User: What surface does this nanobody cover on its target, a HicB-like antitoxin domain-containing protein from Thermus?

Target sequence: MKGMRYTVVLRPDPETPGVWLAEVPALPWCATFGHSPEEALENAKDALEAALEALEALGEAPPPDVTVAQISLDAA

Starting nanobody: QLQLVESGGGLVQAGGSMRLSCAASRNADFFYAGWHRQAPGKQRELVAKIEDSIITYADSVKGRFTISRDNTKNTVYLQMNSLKVEDTAVYYCAALSYGLPVAYWGQGTQVTVSS

A model of the two together, with the target as the first chain:
Amino acid sequence: MKGMRYTVVLRPDPETPGVWLAEVPALPWCATFGHSPEEALENAKDALEAALEALEALGEAPPPDVTVAQISLDAA
Amino acid sequence: QLQLVESGGGLVQAGGSMRLSCAASRNADFFYAGWHRQAPGKQRELVAKIEDSIITYADSVKGRFTISRDNTKNTVYLQMNSLKVEDTAVYYCAALSYGLPVAYWGQGTQVTVSS
């Protein structure tokens, strides 16, 4: 996993005040949470490391990361 | 903890059929479920997998083996038909569950195909 980079998406949990969700789009089973964006990201790093080890154990190659784009809409 | 338990293995004559089952100890939403096997003196190899609803088979078992799952029973099956002596191995169930970042493996079930 050296030199690997993966996109993490952080958002507040709409169901649980004070909780932040962390998702990894390239590894959709690999999601975690924390009680701040920083904690959620830290937990996501640990989960990502475990998920990559799990893929190796299954004989699966690590997937490529997703590409992120932003779309701007004109102001009315 | 999530545990996987294989069953259905045993002794079968060449040309026969056998069905393996892999039951999860609790409800889990699987992203990946698969069967691997390891013959004596050989490396563990993939036999069949279901990954995000896409089914893949090893070339050596295509047309003879069928993987399926029953989500209501949290169980994955491997139907093995037209068995050959070279199918003799310990068969292991493996899974990745949504929300759990690690792979889970069963302890294996022996399949022995006699001529």

Advisor: The site is largely nonpolar. Target helices supply Ala47, Ala50, Ala51, Ala54, Leu55, Ala57 and Leu58, and loops add Pro28, Trp29, Cys30, Ala31 and Glu60. All structures here, and all verdicts on binding, are computed rather than measured. Numbering runs sequentially along each chain, not by an antibody scheme.

User: The first round puts A94D in the binder's CDR3. Is this variant a stronger binder?

Advisor: No, it is predicted to be weaker. Aspartate adds a charge in place of Ala94's methyl group, but neither the start nor the variant has a reliable pose, so contacts cannot explain the loss.

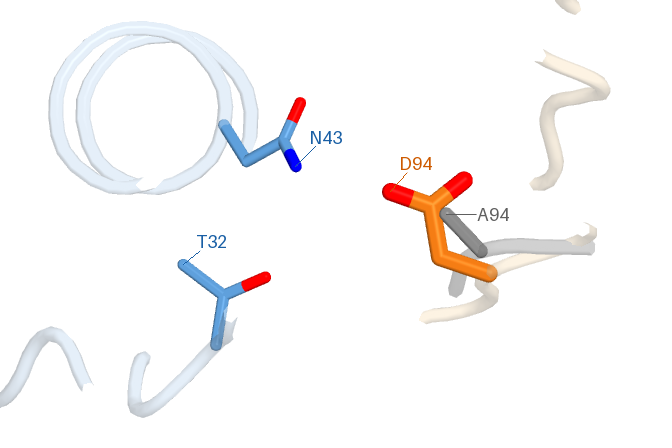
A94D with target Thr32 and Asn43, the old binder overlaid on the new pose; close-ups show the old side chain gray, the new one orange and target residues blue. Throughout, dashed lines are the polar contacts of just the one model drawn; the text counts only contacts that most of the models share.

User: Is Y98L, also in CDR3, stronger or weaker than the best design so far?

Advisor: Weaker, by prediction. Leucine lacks Tyr98's ring and hydroxyl, though with both poses uncertain, it is unclear which matters.

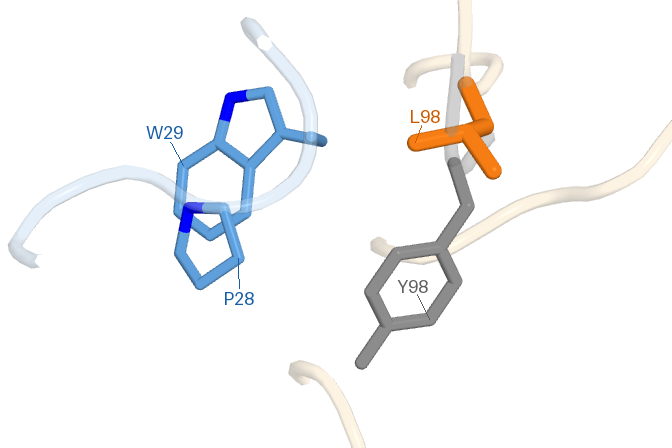
Y98L with target Pro28 and Trp29.

User: True or false: Y32K, in CDR1, changes binding very little.

Advisor: False; predicted binding deteriorates relative to the start. A flexible, charged chain replaces an aromatic ring, and the binder's placement stays unresolved.

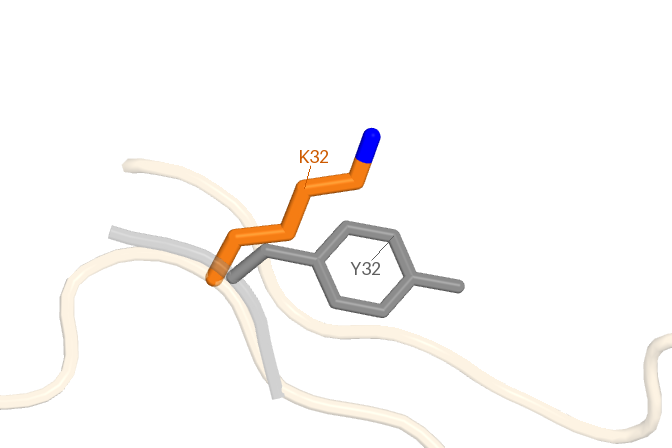
Y32K, with the old binder overlaid on the new pose and no target residue near enough to draw.

User: Does A94V make a stronger binder?

Advisor: No, it is modelled as weaker. Both valine and aspartate fall behind Ala94, which may mean that room is limited there, though no dependable pose confirms it.

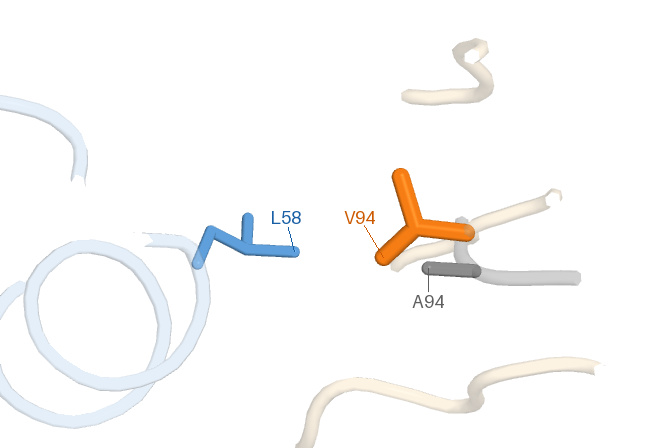
A94V with target Leu58.

User: Is L96M, in CDR3, stronger or weaker than the best design so far?

Advisor: Weaker, as computed. Methionine keeps Leu96's nonpolar character but loses its branching. There are no trustworthy contacts to account for the difference.

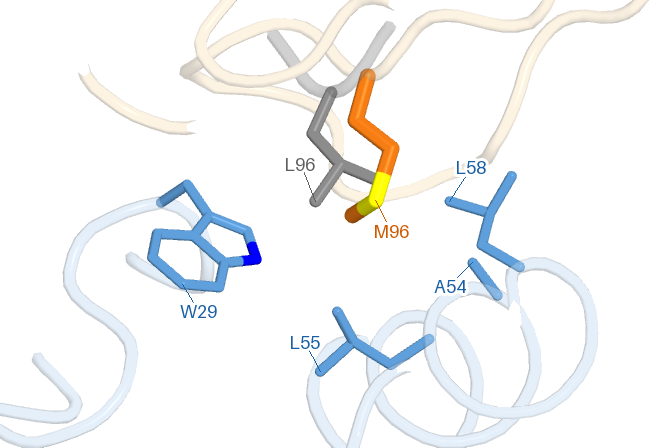
L96M with target Trp29, Ala54, Leu55 and Leu58.

User: True or false: Y32V leaves binding about where it is.

Advisor: False; binding is expected to decline. The pose remains uncertain, but valine is uncharged, so lysine's charge is unlikely to be the whole problem with replacing Tyr32.

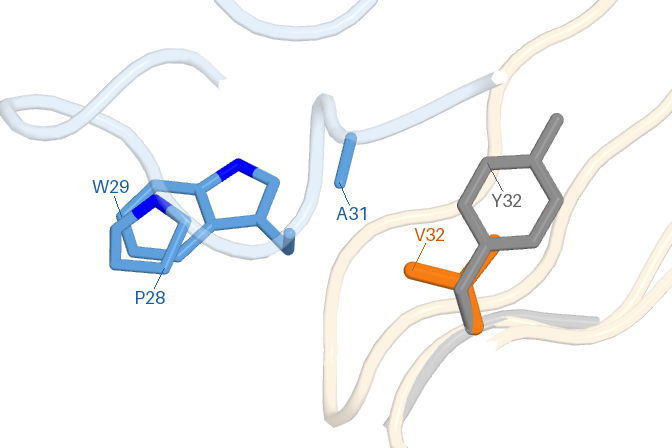
Y32V with target Pro28, Trp29 and Ala31, the old binder overlaid on the new pose.

User: Is the L96A variant a stronger binder?

Advisor: No, it is predicted to be weaker than the start. Alanine removes most of the side chain. Taken with methionine, this suggests that leucine's size and shape both count, an inference made without a settled pose.

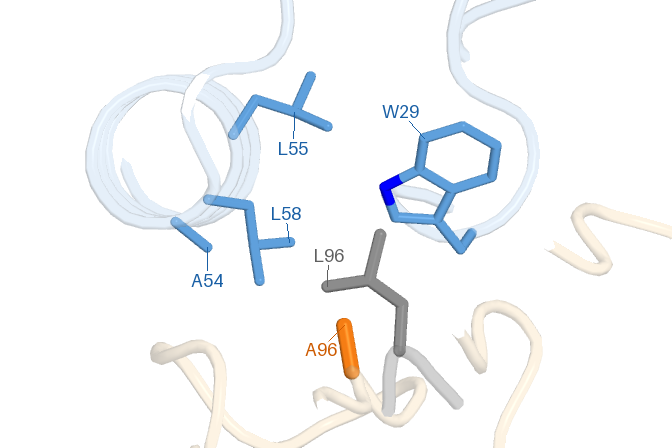
L96A with target Trp29, Ala54, Leu55 and Leu58.

User: Is F31P, in CDR1, stronger or weaker than the best design so far?

Advisor: Weaker, in the predictions. Proline removes Phe31's aromatic ring and constrains the backbone, and the uncertain structures cannot separate those effects.

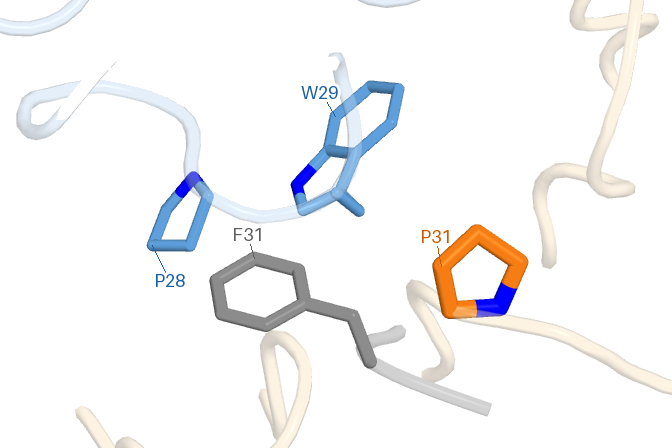
F31P with target Pro28 and Trp29.

User: True or false: F31I makes little difference to binding.

Advisor: False; computed binding falls below that of the start. Contacts remain unreliable, but being nonpolar is apparently not enough at this position.

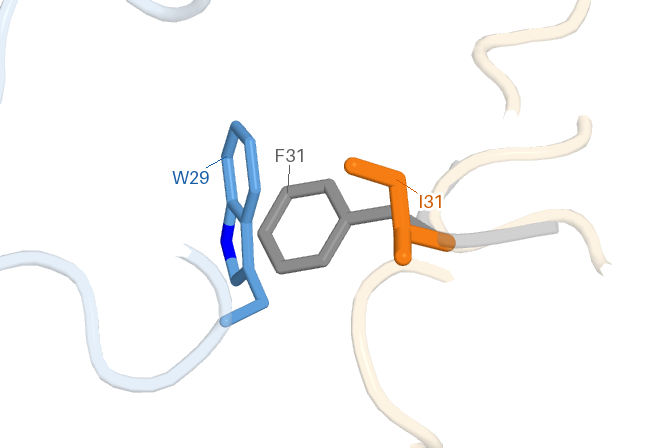
F31I with target Trp29, the old binder overlaid on the new pose.

User: Does L100Y, in CDR3, give a stronger binder?

Advisor: No, a weaker one is predicted. Tyrosine is bulkier and more polar than Leu100, but neither design is placed firmly enough to show why that hurts.

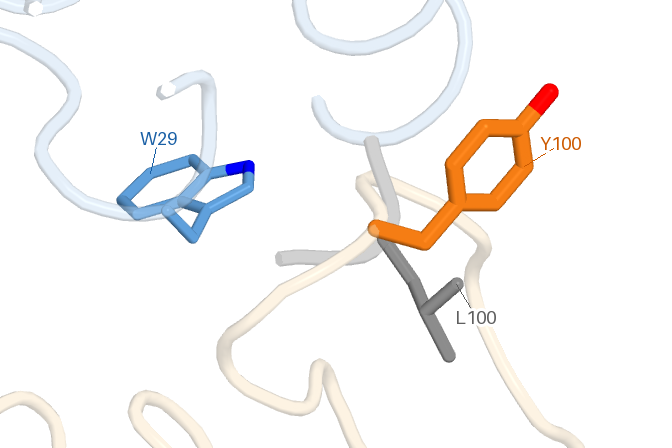
L100Y with target Trp29.

User: Is Y32I stronger or weaker than the best design so far?

Advisor: Weaker, as modelled. Lysine, valine and isoleucine all trail Tyr32, suggesting that its ring or hydroxyl is useful, although none of these poses is dependable.

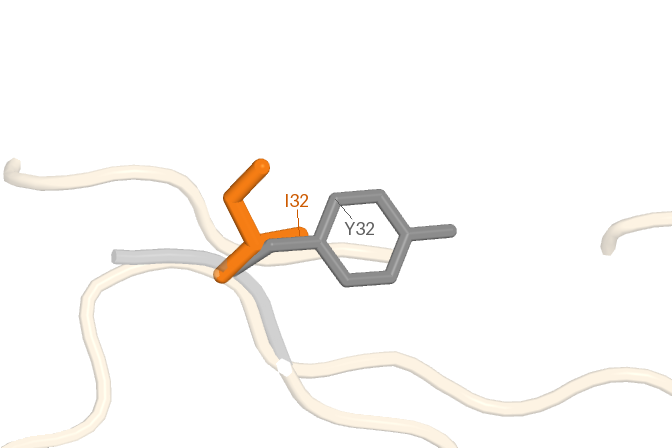
Y32I, with the old binder overlaid on the new pose and no target residue within drawing range.

User: True or false: G99F, in CDR3, hardly alters binding.

Advisor: False; predicted binding worsens, so the start remains the best design so far. Gly99 may permit a backbone shape or close approach that phenylalanine cannot, but the doubtful poses leave that open.

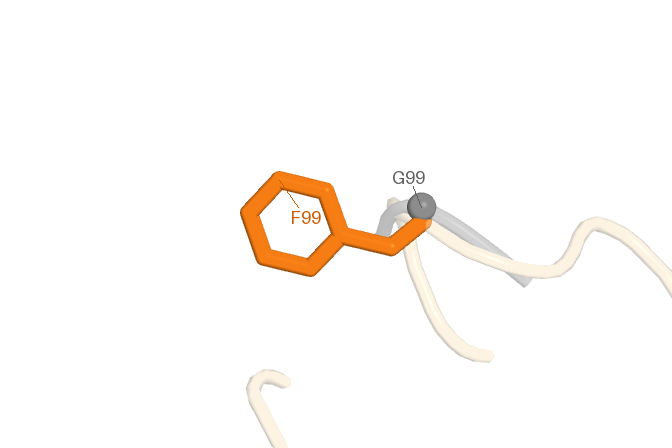
G99F, with the old binder overlaid on the new pose and no target residue close enough to show.

User: Is the F31Y variant a stronger binder?

Advisor: Yes, it is predicted to be far stronger. The Phe31 design has no reliable placement, whereas this one settles with Tyr31 against target Pro28 and Trp29. An aromatic ring suits those ring-shaped neighbours, which could also explain the losses with proline and isoleucine. The only addition, however, is a hydroxyl with no identified hydrogen bond to the target, so the contacts do not explain the size of the gain. F31Y is carried forward.

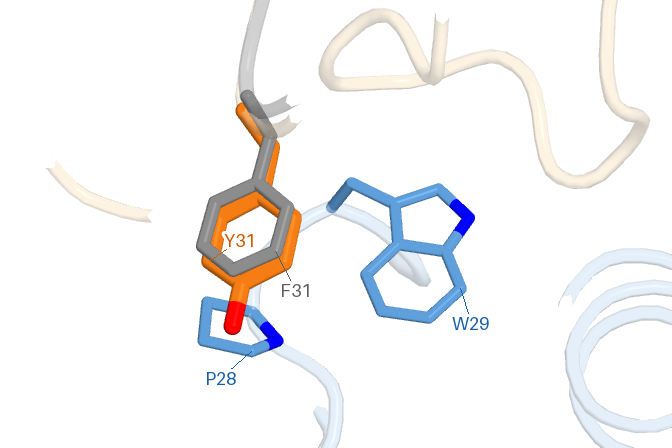
F31Y with target Pro28 and Trp29.

User: With A103F added in CDR3, is the binder stronger or weaker than the F31Y design?

Advisor: Far weaker, by prediction. Ala103 nestles against target Ala54 and Leu58, and with phenylalanine the binder no longer has a dependable pose. The ring is probably too large for such a close fit against the helix. Ala103 stays.

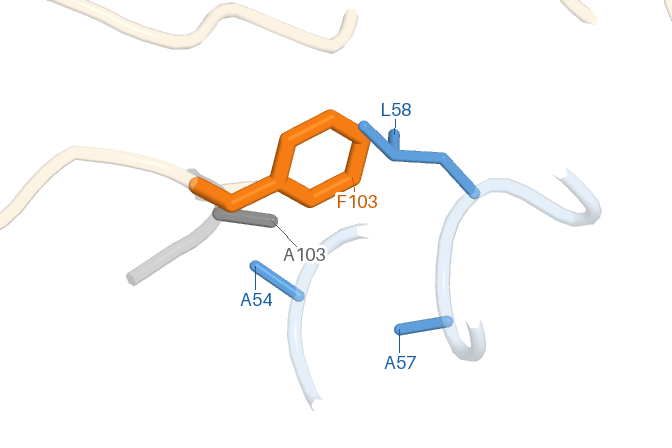
A103F with target Ala54, Ala57 and Leu58, the variant overlaid on the earlier design's pose.

User: True or false: compared with the best design so far, E51K in CDR2 changes binding very little.

Advisor: False; predicted binding improves. The binder's Glu51 puts a negative charge near target Glu60, while Lys51 forms a salt bridge with it. Turning repulsion into attraction likely accounts for the gain, and E51K joins F31Y.

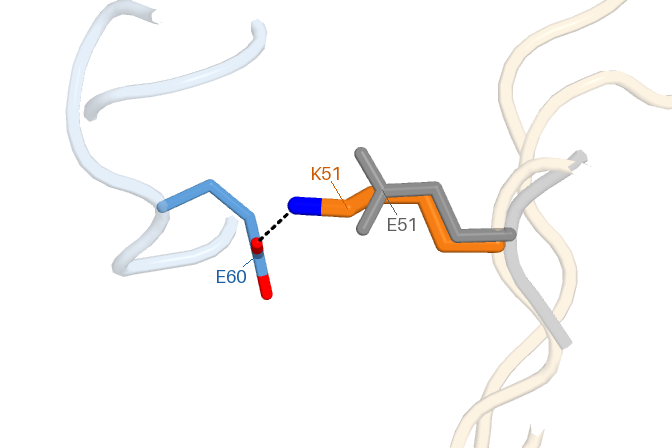
E51K with target Glu60.

User: Does adding P101L, in CDR3, make a stronger binder?

Advisor: No, it is computed to be much weaker. Pro101 rests on target Ala47, Ala50 and Ala51, and its backbone forms a hydrogen bond to target Trp29. Leucine retains only the Ala47 contact. Proline's compact ring probably both fits this alanine patch and holds the loop in shape, so this mutation is dropped.

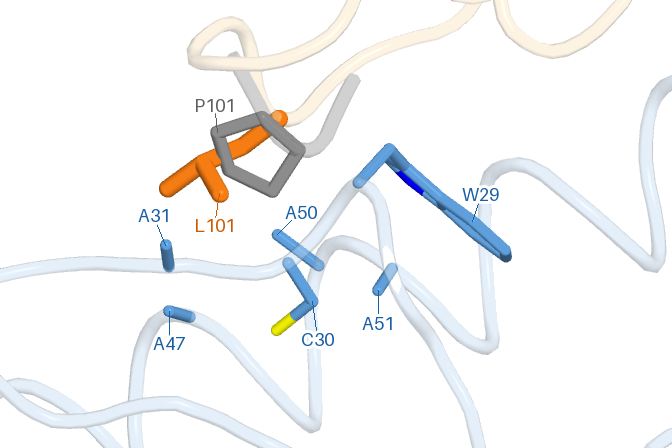
P101L with target Trp29, Cys30, Ala31, Ala47, Ala50 and Ala51.

User: Is V102E, in CDR3, stronger or weaker than the best design so far?

Advisor: Stronger, according to the predictions. Val102 and Glu102 both just graze target Ala50 and Ala54, so the contacts do not explain it. A charged side chain may simply suit a position likely to face water. V102E is kept.

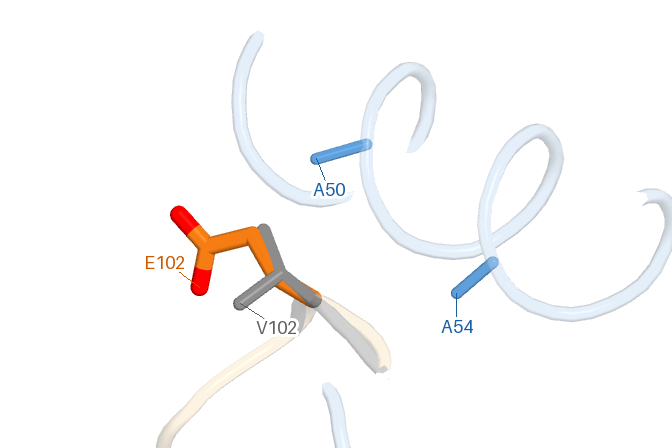
V102E with target Ala50 and Ala54.

User: True or false: adding A103P has little effect on binding.

Advisor: False; modelled binding deteriorates sharply. Ala103 touches target Ala54 and Leu58, but proline keeps only Ala54, and the binder's framework His36 also loses its contact with Leu58. Proline may distort the backbone and shift the neighbouring packing. Together with phenylalanine, it points to a snug site that tolerates little change of shape.

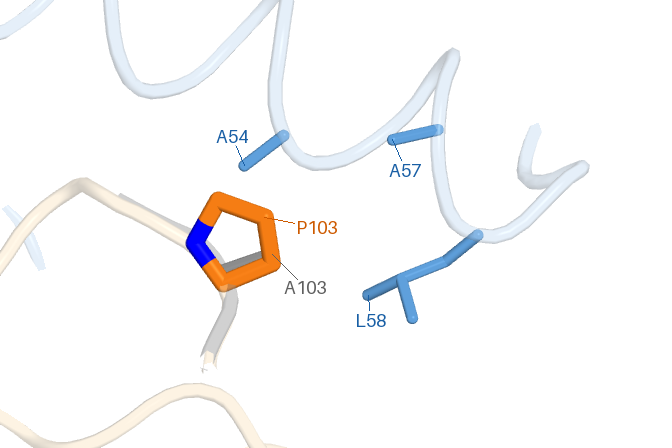
A103P with target Ala54, Ala57 and Leu58.

User: Which design is best overall?

Advisor: The one carrying F31Y, E51K and V102E. It is predicted to bind far better than the start, with a confidently modelled interface.

Its sequence: QLQLVESGGGLVQAGGSMRLSCAASRNADFYYAGWHRQAPGKQRELVAKIKDSIITYADSVKGRFTISRDNTKNTVYLQMNSLKVEDTAVYYCAALSYGLPEAYWGQGTQVTVSS

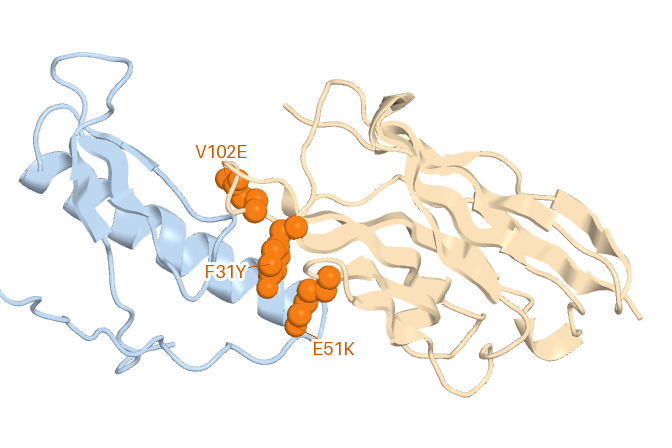
The whole final complex, with the target pale blue, the binder pale orange and the side chains changed by F31Y, E51K and V102E as orange spheres.

User: What does this target want from a binder?

Advisor: The predictions favor aromatic rings against target Pro28 and Trp29, supplied by the binder's Tyr31 and Tyr98, with tyrosine well ahead of phenylalanine at 31. Target Trp29 also forms hydrogen bonds with the backbones of the binder's Gly99 and Pro101.

Along the helical surface, they favor compact side chains: Pro101 on target Ala47, Ala50 and Ala51, and Ala103 on target Ala54 and Leu58. Larger binder residues, Tyr32, His36, Leu96 and Trp105, gather around Leu58, with Leu96 also reaching target Trp29 and Tyr32 reaching target Glu60.

Near Glu60 they favor positive charge, with salt bridges from the binder's Lys49 and Lys51. At the lightly touching binder position 102, glutamate does better than valine. The roles of His36, Lys49 and Trp105 rest on modelled contacts alone, since no round changes them.

In the binder, the predictions argue against negative charge at 51, a bulky ring or proline at 103, and leucine in place of Pro101. They also disfavor losing the aromatic rings at 31, 32 or 98, and the replacements tried for Ala94, Leu96, Gly99 and Leu100, though those comparisons come from designs without a reliable pose.